Mutating a nanobody against a DUF4440 domain-containing protein

Our target is a DUF4440 domain-containing protein from Hymenobacter: MQQQDMAKATACMSKNVRFLVNGEPVMSGRDSVTTYWLKRSFSNTSNLKPTPLQMNSDATMGYGTGYYTYDIKPMANLPKGATGRGSYMIASRKEGAIWQFAYIHLAEDPIKPNK

Our starting nanobody, numbered sequentially along the chain, is: EVQVVESGGGLVQPGGSLRLSCAASGFSLSDEYVSIGWYRQAPGNQHERVAIIDFRGDTNYPDSVKGRFTISRDNAKNTGYLQMNSLKSEDTAVYYCATTKQRTLFSIREYWGQGTQVTVSS

Here is the predicted structure of the unmutated complex.
């Protein structure tokens, strides 16, 4: 799921995509967003479980909202790992025949270090 | 301005002890999600973590120093410590203190000191 979703997410991003996550500068551009998001998620997390809440679209624009949970691998500052969660809002725009992500907004809750 | 500053390094004979200090300024060690780590680097090598203590006080050590090194923190003094006992020549290195605040997967702030030399030699 993660490798296929990563490839699909990369292919689905607008060249002018914007990525927002609380506490961080806005990141813009397909290459920067893909590198930042995927490196942080793919290298350090597992068991991503989205729970969609709402989705709506018309012929050219759409959005999806929901919640997600995931596990964080053990690492230097989190020697027993942690769990993470948050909510998302992803806006998409149809460009030509292809739907692409235009905005990705994550509201991350504080992580919960494992005991 | 955020800073961490190490002290307590020096020359010591094998079997001896040293206590390193890591004084933080510009932020509080009492903040949630702040961990303190001690790292060392000998010439020609990469950084090796030798101890970490998280904001709840849980610690971790690699086998190379377990039982000999003890990390602690005194949040009231805004200072972390590394007690190094039974020192060996292979412990000779520059020791660095680093603090990491990671509130979320994406929100990571890391501050490193300039290092303090520890030399274990007869």

Every structure we discuss is generated by a model, and every effect on binding is predicted by scoring those structures, with nothing measured.

We begin with S107D, in the nanobody's CDR3, and it scores below the starting design. The serine only grazes the target's E24, and the aspartate variant cannot be placed reliably on the target. Repulsion between neighbouring negative charges is a plausible reason. The starting design remains the parent sequence, the one we build on until something scores above it.

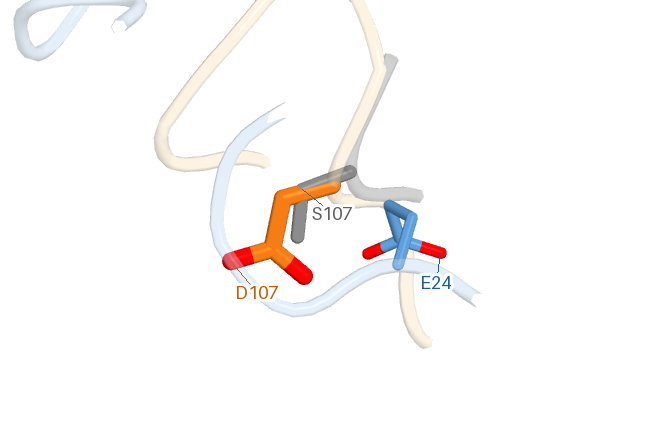
S107D is shown beside the target's E24, with the old side chain gray, the new one orange and the target blue. These views use one predicted model apiece and draw its polar contacts as dashes; a bond that most other predictions lack is treated as absent in the text.

The second step, Q102V, is expected to give a much weaker binder. In the parent sequence, this CDR3 glutamine hydrogen-bonds to the target's N77 and rests against its I111. We get no trustworthy structure with valine, but its short, nonpolar side chain could not make that hydrogen bond.

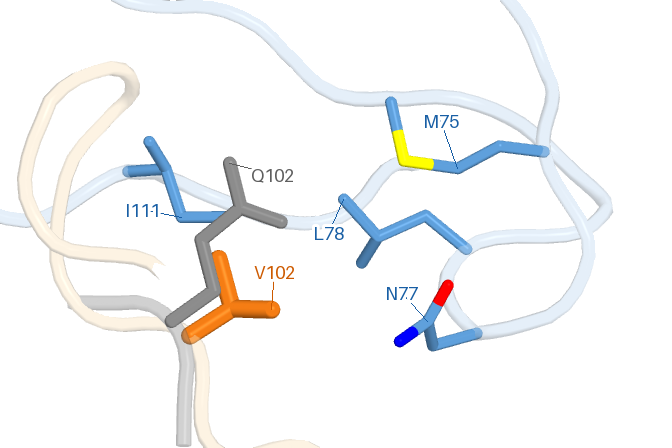
Q102V appears among the target's M75, N77, L78 and I111.

At the same position, Q102W is far inferior by the score, and its binding mode is uncertain. Tryptophan offers plenty of surface to the target's I111, but in a bulky, rigid shape. Taken with valine, it suggests that glutamine's reach and amide tip are what suit the spot beside the target's N77.

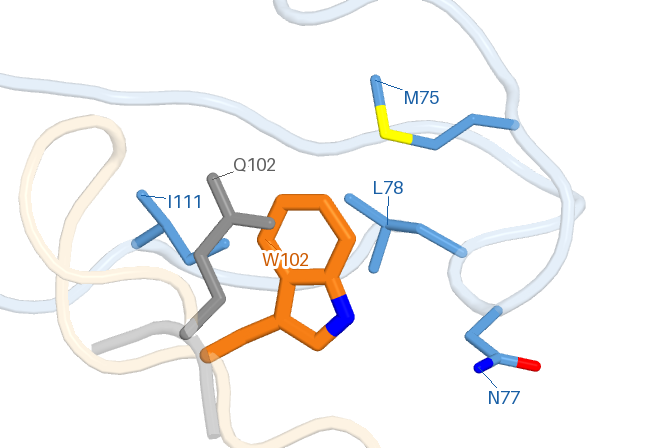
Here is Q102W, with M75, N77, L78 and I111 of the target.

Moving to CDR2, I52L is predicted to destabilize the complex. The isoleucine lies against the target's N77, while the leucine variant has no dependable placement. The two side chains are the same size and equally nonpolar, so the position of the branch may be what matters.

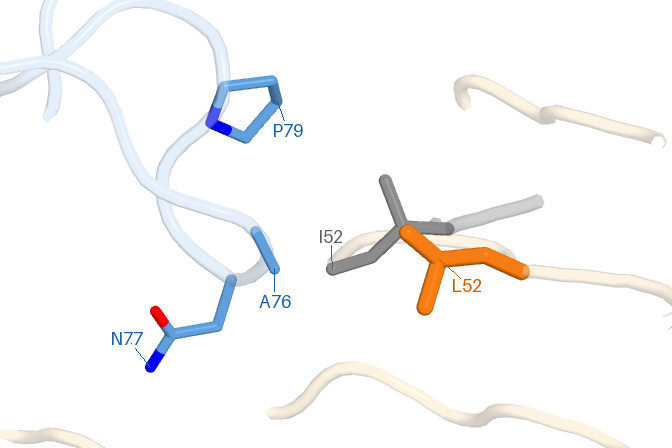
I52L is drawn with the target's A76, N77 and P79.

With R103V, back in CDR3, predicted affinity falls. R103 leans on the target's P110, and its backbone hydrogen-bonds to the backbone of the target's I111. Valine could in principle keep that bond, so the arginine side chain probably contributes something of its own, though we have no reliable structure of the variant to check.

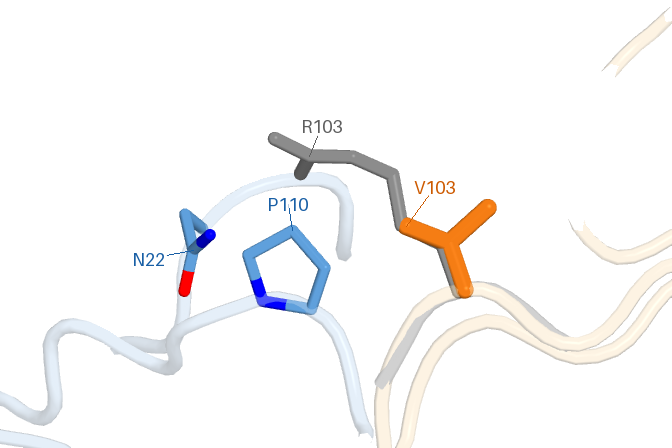
This view shows R103V near the target's N22 and P110.

Step six combines E32D in CDR1 with N60Y in CDR2, and the pair scores above the parent sequence. Position 32 makes no lasting contact with the target as either residue. Position 60 touches the target's P79 both before and after, while the nanobody's I52 loses its contact with the target's N77. Aromatic rings often sit well against proline, which makes the tyrosine an attractive explanation, but neither mutation is tested alone. We carry both forward in the new parent sequence.

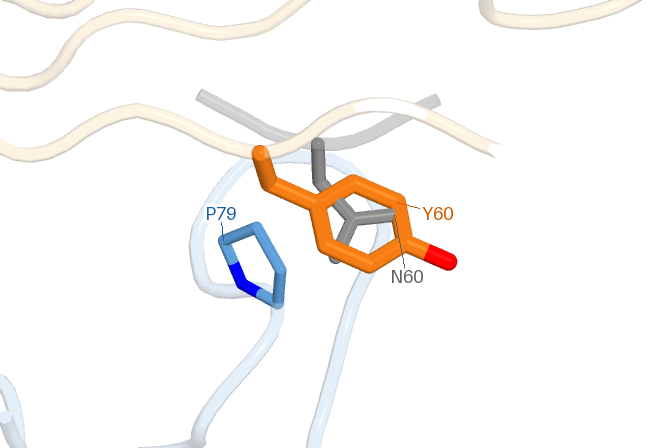
N60Y is shown next to the target's P79.

Next comes R103L, which is predicted to destabilize the complex severely. The arginine still has its contact with the target's P110 and its backbone bond to I111, whereas the leucine variant cannot be positioned with confidence. Since valine also scored lower, a hydrophobic side chain alone seems a poor substitute for this long, charged one.

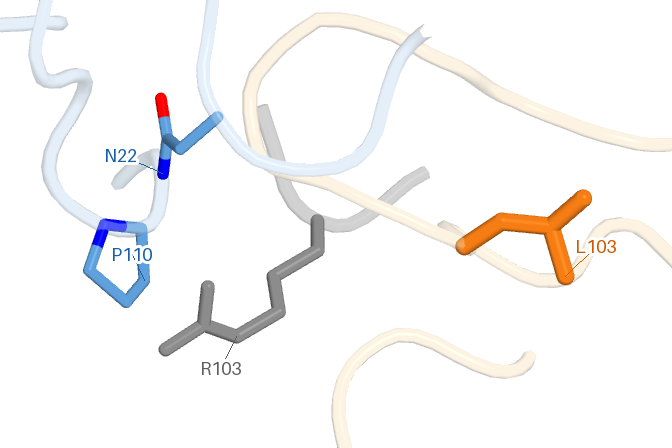
R103L is laid onto the earlier design's pose, with the target's N22 and P110.

S35T, in CDR1, scores far below the parent sequence. The serine just brushes the target's N77, and the threonine variant yields no reliable complex. So faint a contact does not explain so large a drop. Perhaps there is little room for an added methyl group.

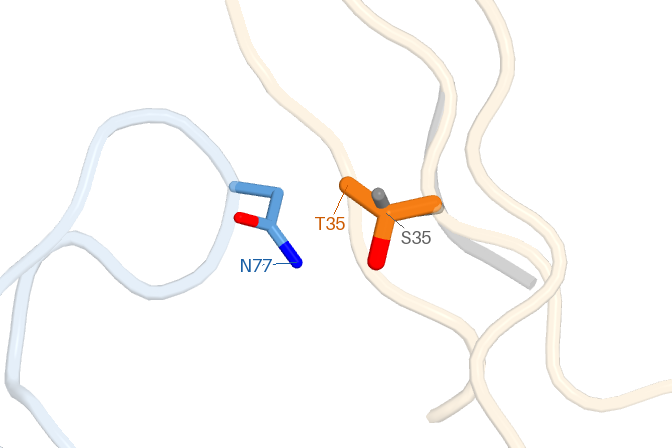
S35T is overlaid on the earlier design's pose beside the target's N77.

In step nine, R56E in CDR2 leaves predicted affinity about where it was. The arginine touches the target's P113 and hydrogen-bonds to the backbone of P113 and N114. Glutamate keeps the proline contact and trades those bonds for a salt bridge to the target's K112. Elsewhere, the nanobody's R49, D54 and F55 gain contacts with the target's P79, P113 and I111, respectively. But its L105 lets go of the target's Y70, and its F106 of F19 and V21. Gains and losses may cancel, and the parent sequence keeps its arginine.

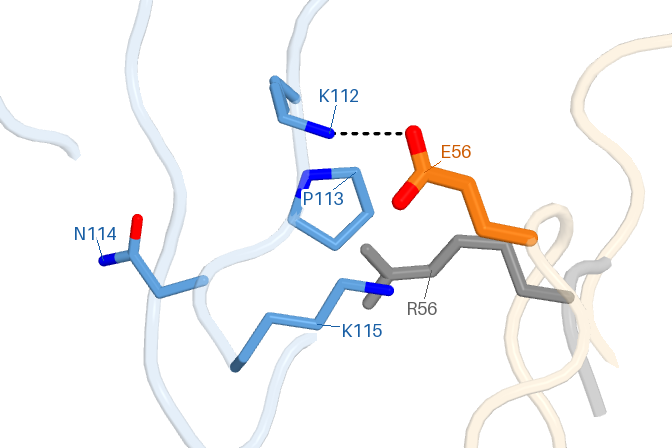
R56E appears with the target's K112, P113, N114 and K115.

The I52Y variant is expected to be a much weaker binder. In the current parent sequence, I52 rests against the target's P79. The model settles on no clear arrangement for tyrosine. Recalling leucine, we can infer that this position is particular about shape and has little use for a large ring.

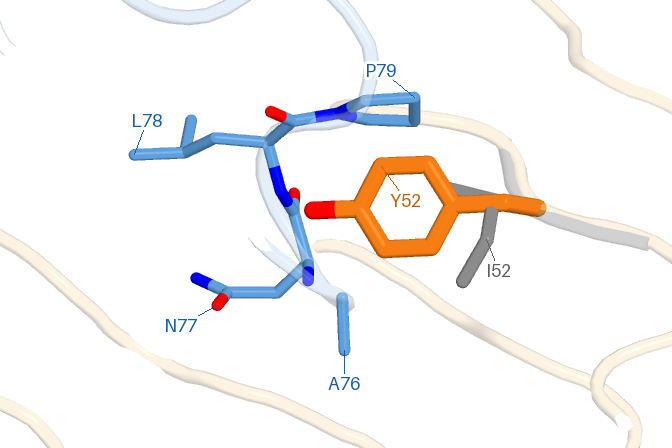
I52Y is placed on the earlier design's pose, with the target's A76, N77, L78 and P79.

Now we change adjacent CDR3 residues, T104E and L105V, and predicted affinity falls sharply. T104 sits against the target's E108, and L105 against its T45, Y70 and I72. Glutamate would bring like charges together, and valine might not reach that largely hydrophobic patch. With both made at once and no dependable structure, we cannot divide the blame.

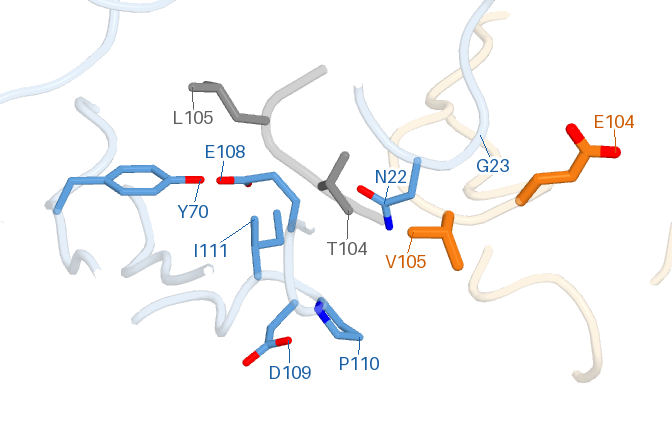
L105V and T104E are laid onto the earlier design's pose, among the target's N22, G23, Y70, E108, D109, P110 and I111.

Step twelve, S107P, is predicted to stabilize the complex. In the parent sequence the serine now hydrogen-bonds to the target's E24, and proline replaces that bond with simple packing. Farther away, the nanobody's framework residue R49 gains a hydrogen bond to the backbone of the target's M75 and a contact with P79, and its Y60 reaches the target's K80. Its F106, meanwhile, loses touch with the target's F19, V21 and L106. Proline restricts the backbone, so it may hold CDR3 in a shape that suits the wider interface. P107 joins the parent sequence.

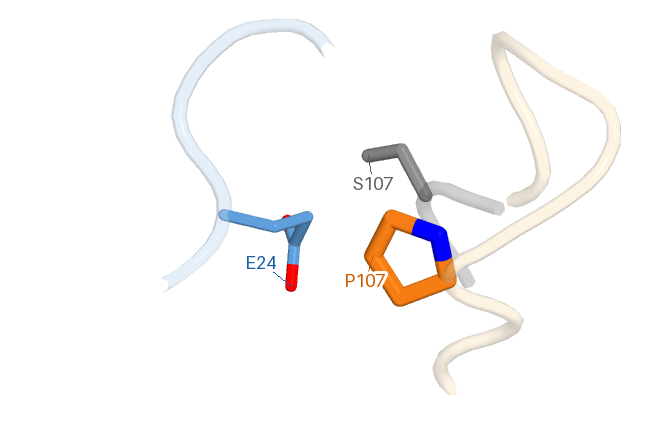
S107P is drawn alongside the target's E24.

One residue earlier, F106Q is far inferior by the score. The phenylalanine lies against W37 and R40 on a target helix, where an aromatic ring can suit both the tryptophan's face and the arginine's long side chain. Glutamine, which gives no reliable placement, is probably too polar and flexible to do the same job.

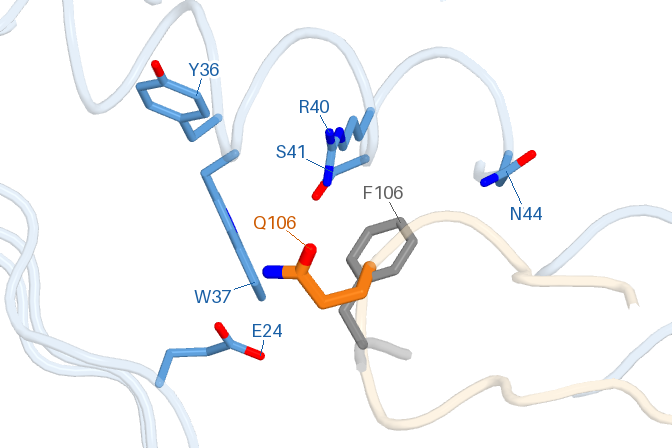
F106Q is shown with the target's E24, Y36, W37, R40, S41 and N44.

With T104I, we expect a much weaker binder. The threonine contacts the target's E108, and where isoleucine would sit is unresolved. It keeps threonine's branching but is larger and lacks the hydroxyl, so size, polarity or both may count beside that acidic residue.

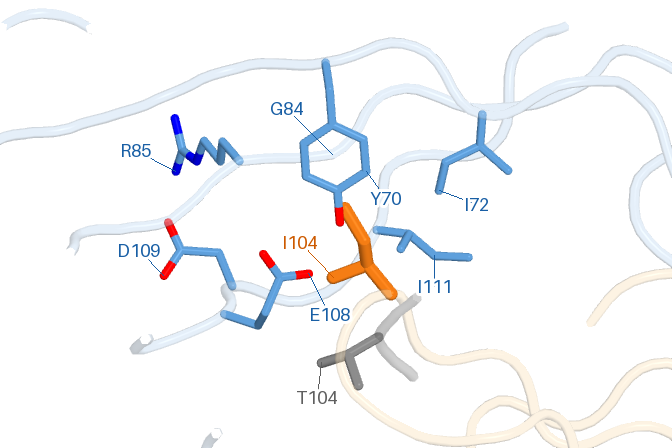
T104I is overlaid on the earlier design's pose, with the target's Y70, I72, G84, R85, E108, D109 and I111.

F106S scores far below the parent sequence. We have no convincing structure for it, but serine is too small to cover the surface that phenylalanine shares with the target's W37 and R40. Both polar replacements therefore point toward a need for a large hydrophobic group here.

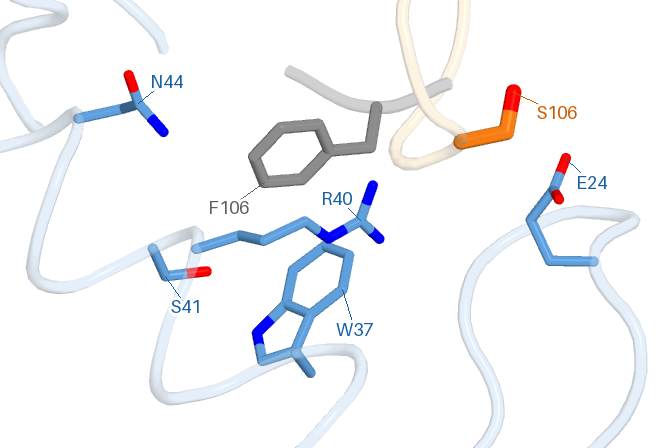
F106S is set on the earlier design's pose, near the target's E24, W37, R40, S41 and N44.

Then T104R is predicted to destabilize the complex greatly. You might imagine arginine turning threonine's contact with the target's E108 into a salt bridge, yet no dependable complex emerges. Acidic, hydrophobic and basic replacements have now all scored poorly, the acidic one as part of a pair. All are larger than threonine, so limited space is a reasonable reading.

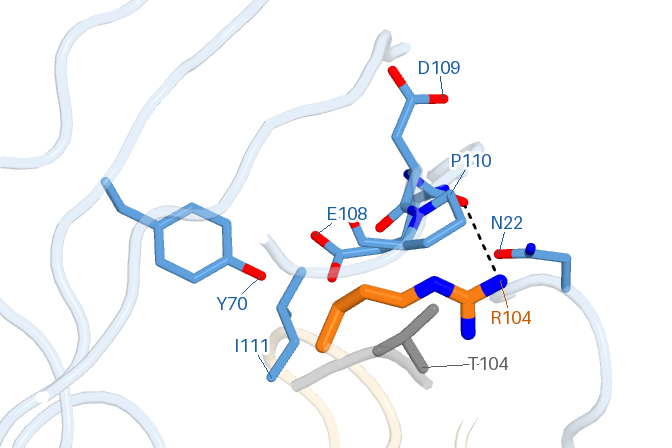
T104R appears among the target's N22, Y70, E108, D109, P110 and I111.

When S35Q and R103V are made together, predicted affinity falls steeply. The parent sequence has S35 just within reach of the target's N77, and R103 against its P110 and backbone-bonded to its I111. The variant's contacts are uncertain. R103V alone scored lower in an earlier background, as did another enlargement of S35, so either mutation or both could be responsible.

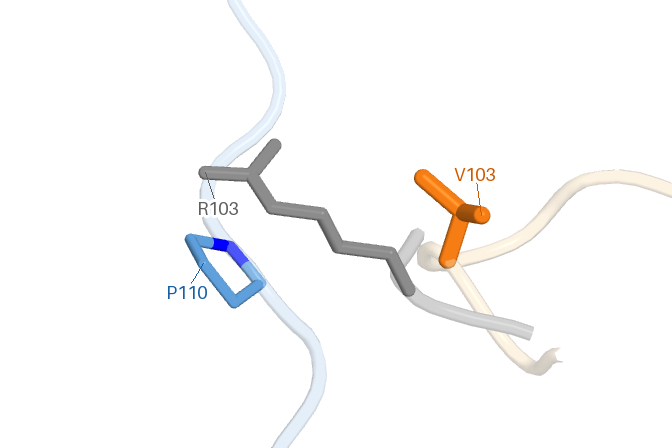
R103V is laid onto the earlier design's pose beside the target's P110.

Step eighteen returns to R56E, and the result is superior by the score. Here the arginine touches the target's P113 and hydrogen-bonds to its backbone. Glutamate gives up that bond, lies against the target's K112 and P113, and forms salt bridges with both K112 and K115. The nanobody's I52, F55 and D58 also gain contacts with the target's P79, I111 and K115, respectively. An acidic side chain is a natural partner for this lysine-rich tail, yet the same mutation made little difference in step nine. The backgrounds differ only by S107P, so the proline may seat the nanobody in a way that lets glutamate engage both lysines. We keep E56.

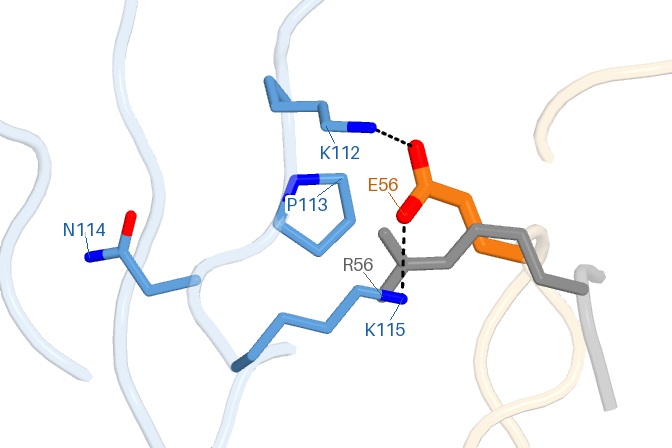
R56E is shown among K112, P113, N114 and K115 of the target.

That gives us the best design of the run, which carries E32D, R56E, N60Y and S107P. It scores far above the starting design, and its interface is predicted with confidence.

Its sequence is: EVQVVESGGGLVQPGGSLRLSCAASGFSLSDDYVSIGWYRQAPGNQHERVAIIDFEGDTYYPDSVKGRFTISRDNAKNTGYLQMNSLKSEDTAVYYCATTKQRTLFPIREYWGQGTQVTVSS

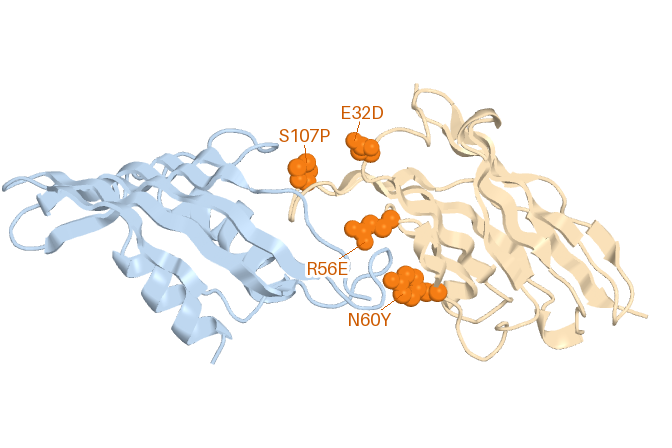
The whole final complex has the target in pale blue and the nanobody in pale orange, with side chains that differ from the start as orange spheres.

So what does this target want from a binder? In CDR3, the predictions favor leaving positions 102 to 106 as they are. That means glutamine at 102 to hydrogen-bond with the target's N77, arginine at 103 along its P110 and I111, and a compact threonine at 104 beside its E108. Leucine at 105, changed only as part of a pair, meets the target's W37, T45, Y70 and I72, and an aromatic ring at 106 covers its W37, R40 and N44. Just after that stretch, proline is favored at 107, against the target's G23 and E24.

In CDR2, the predictions favor acidic side chains facing the target's tail: with P107 in place, E56 pairs with the target's K112 and K115, and D58 with K115. The target's loop from M75 to K80 is met by the nanobody's R49, I52 and Y60, although the evidence for that tyrosine is shared with E32D.

The predictions argue against polar replacements at 106, a negative charge at 107, hydrophobic substitutes at 102 or 103, larger residues at 35 or 104, and a change of shape at 52. Even conservative mutations can be costly by the score, and a mutation that looks neutral in one parent sequence may be favored in the next.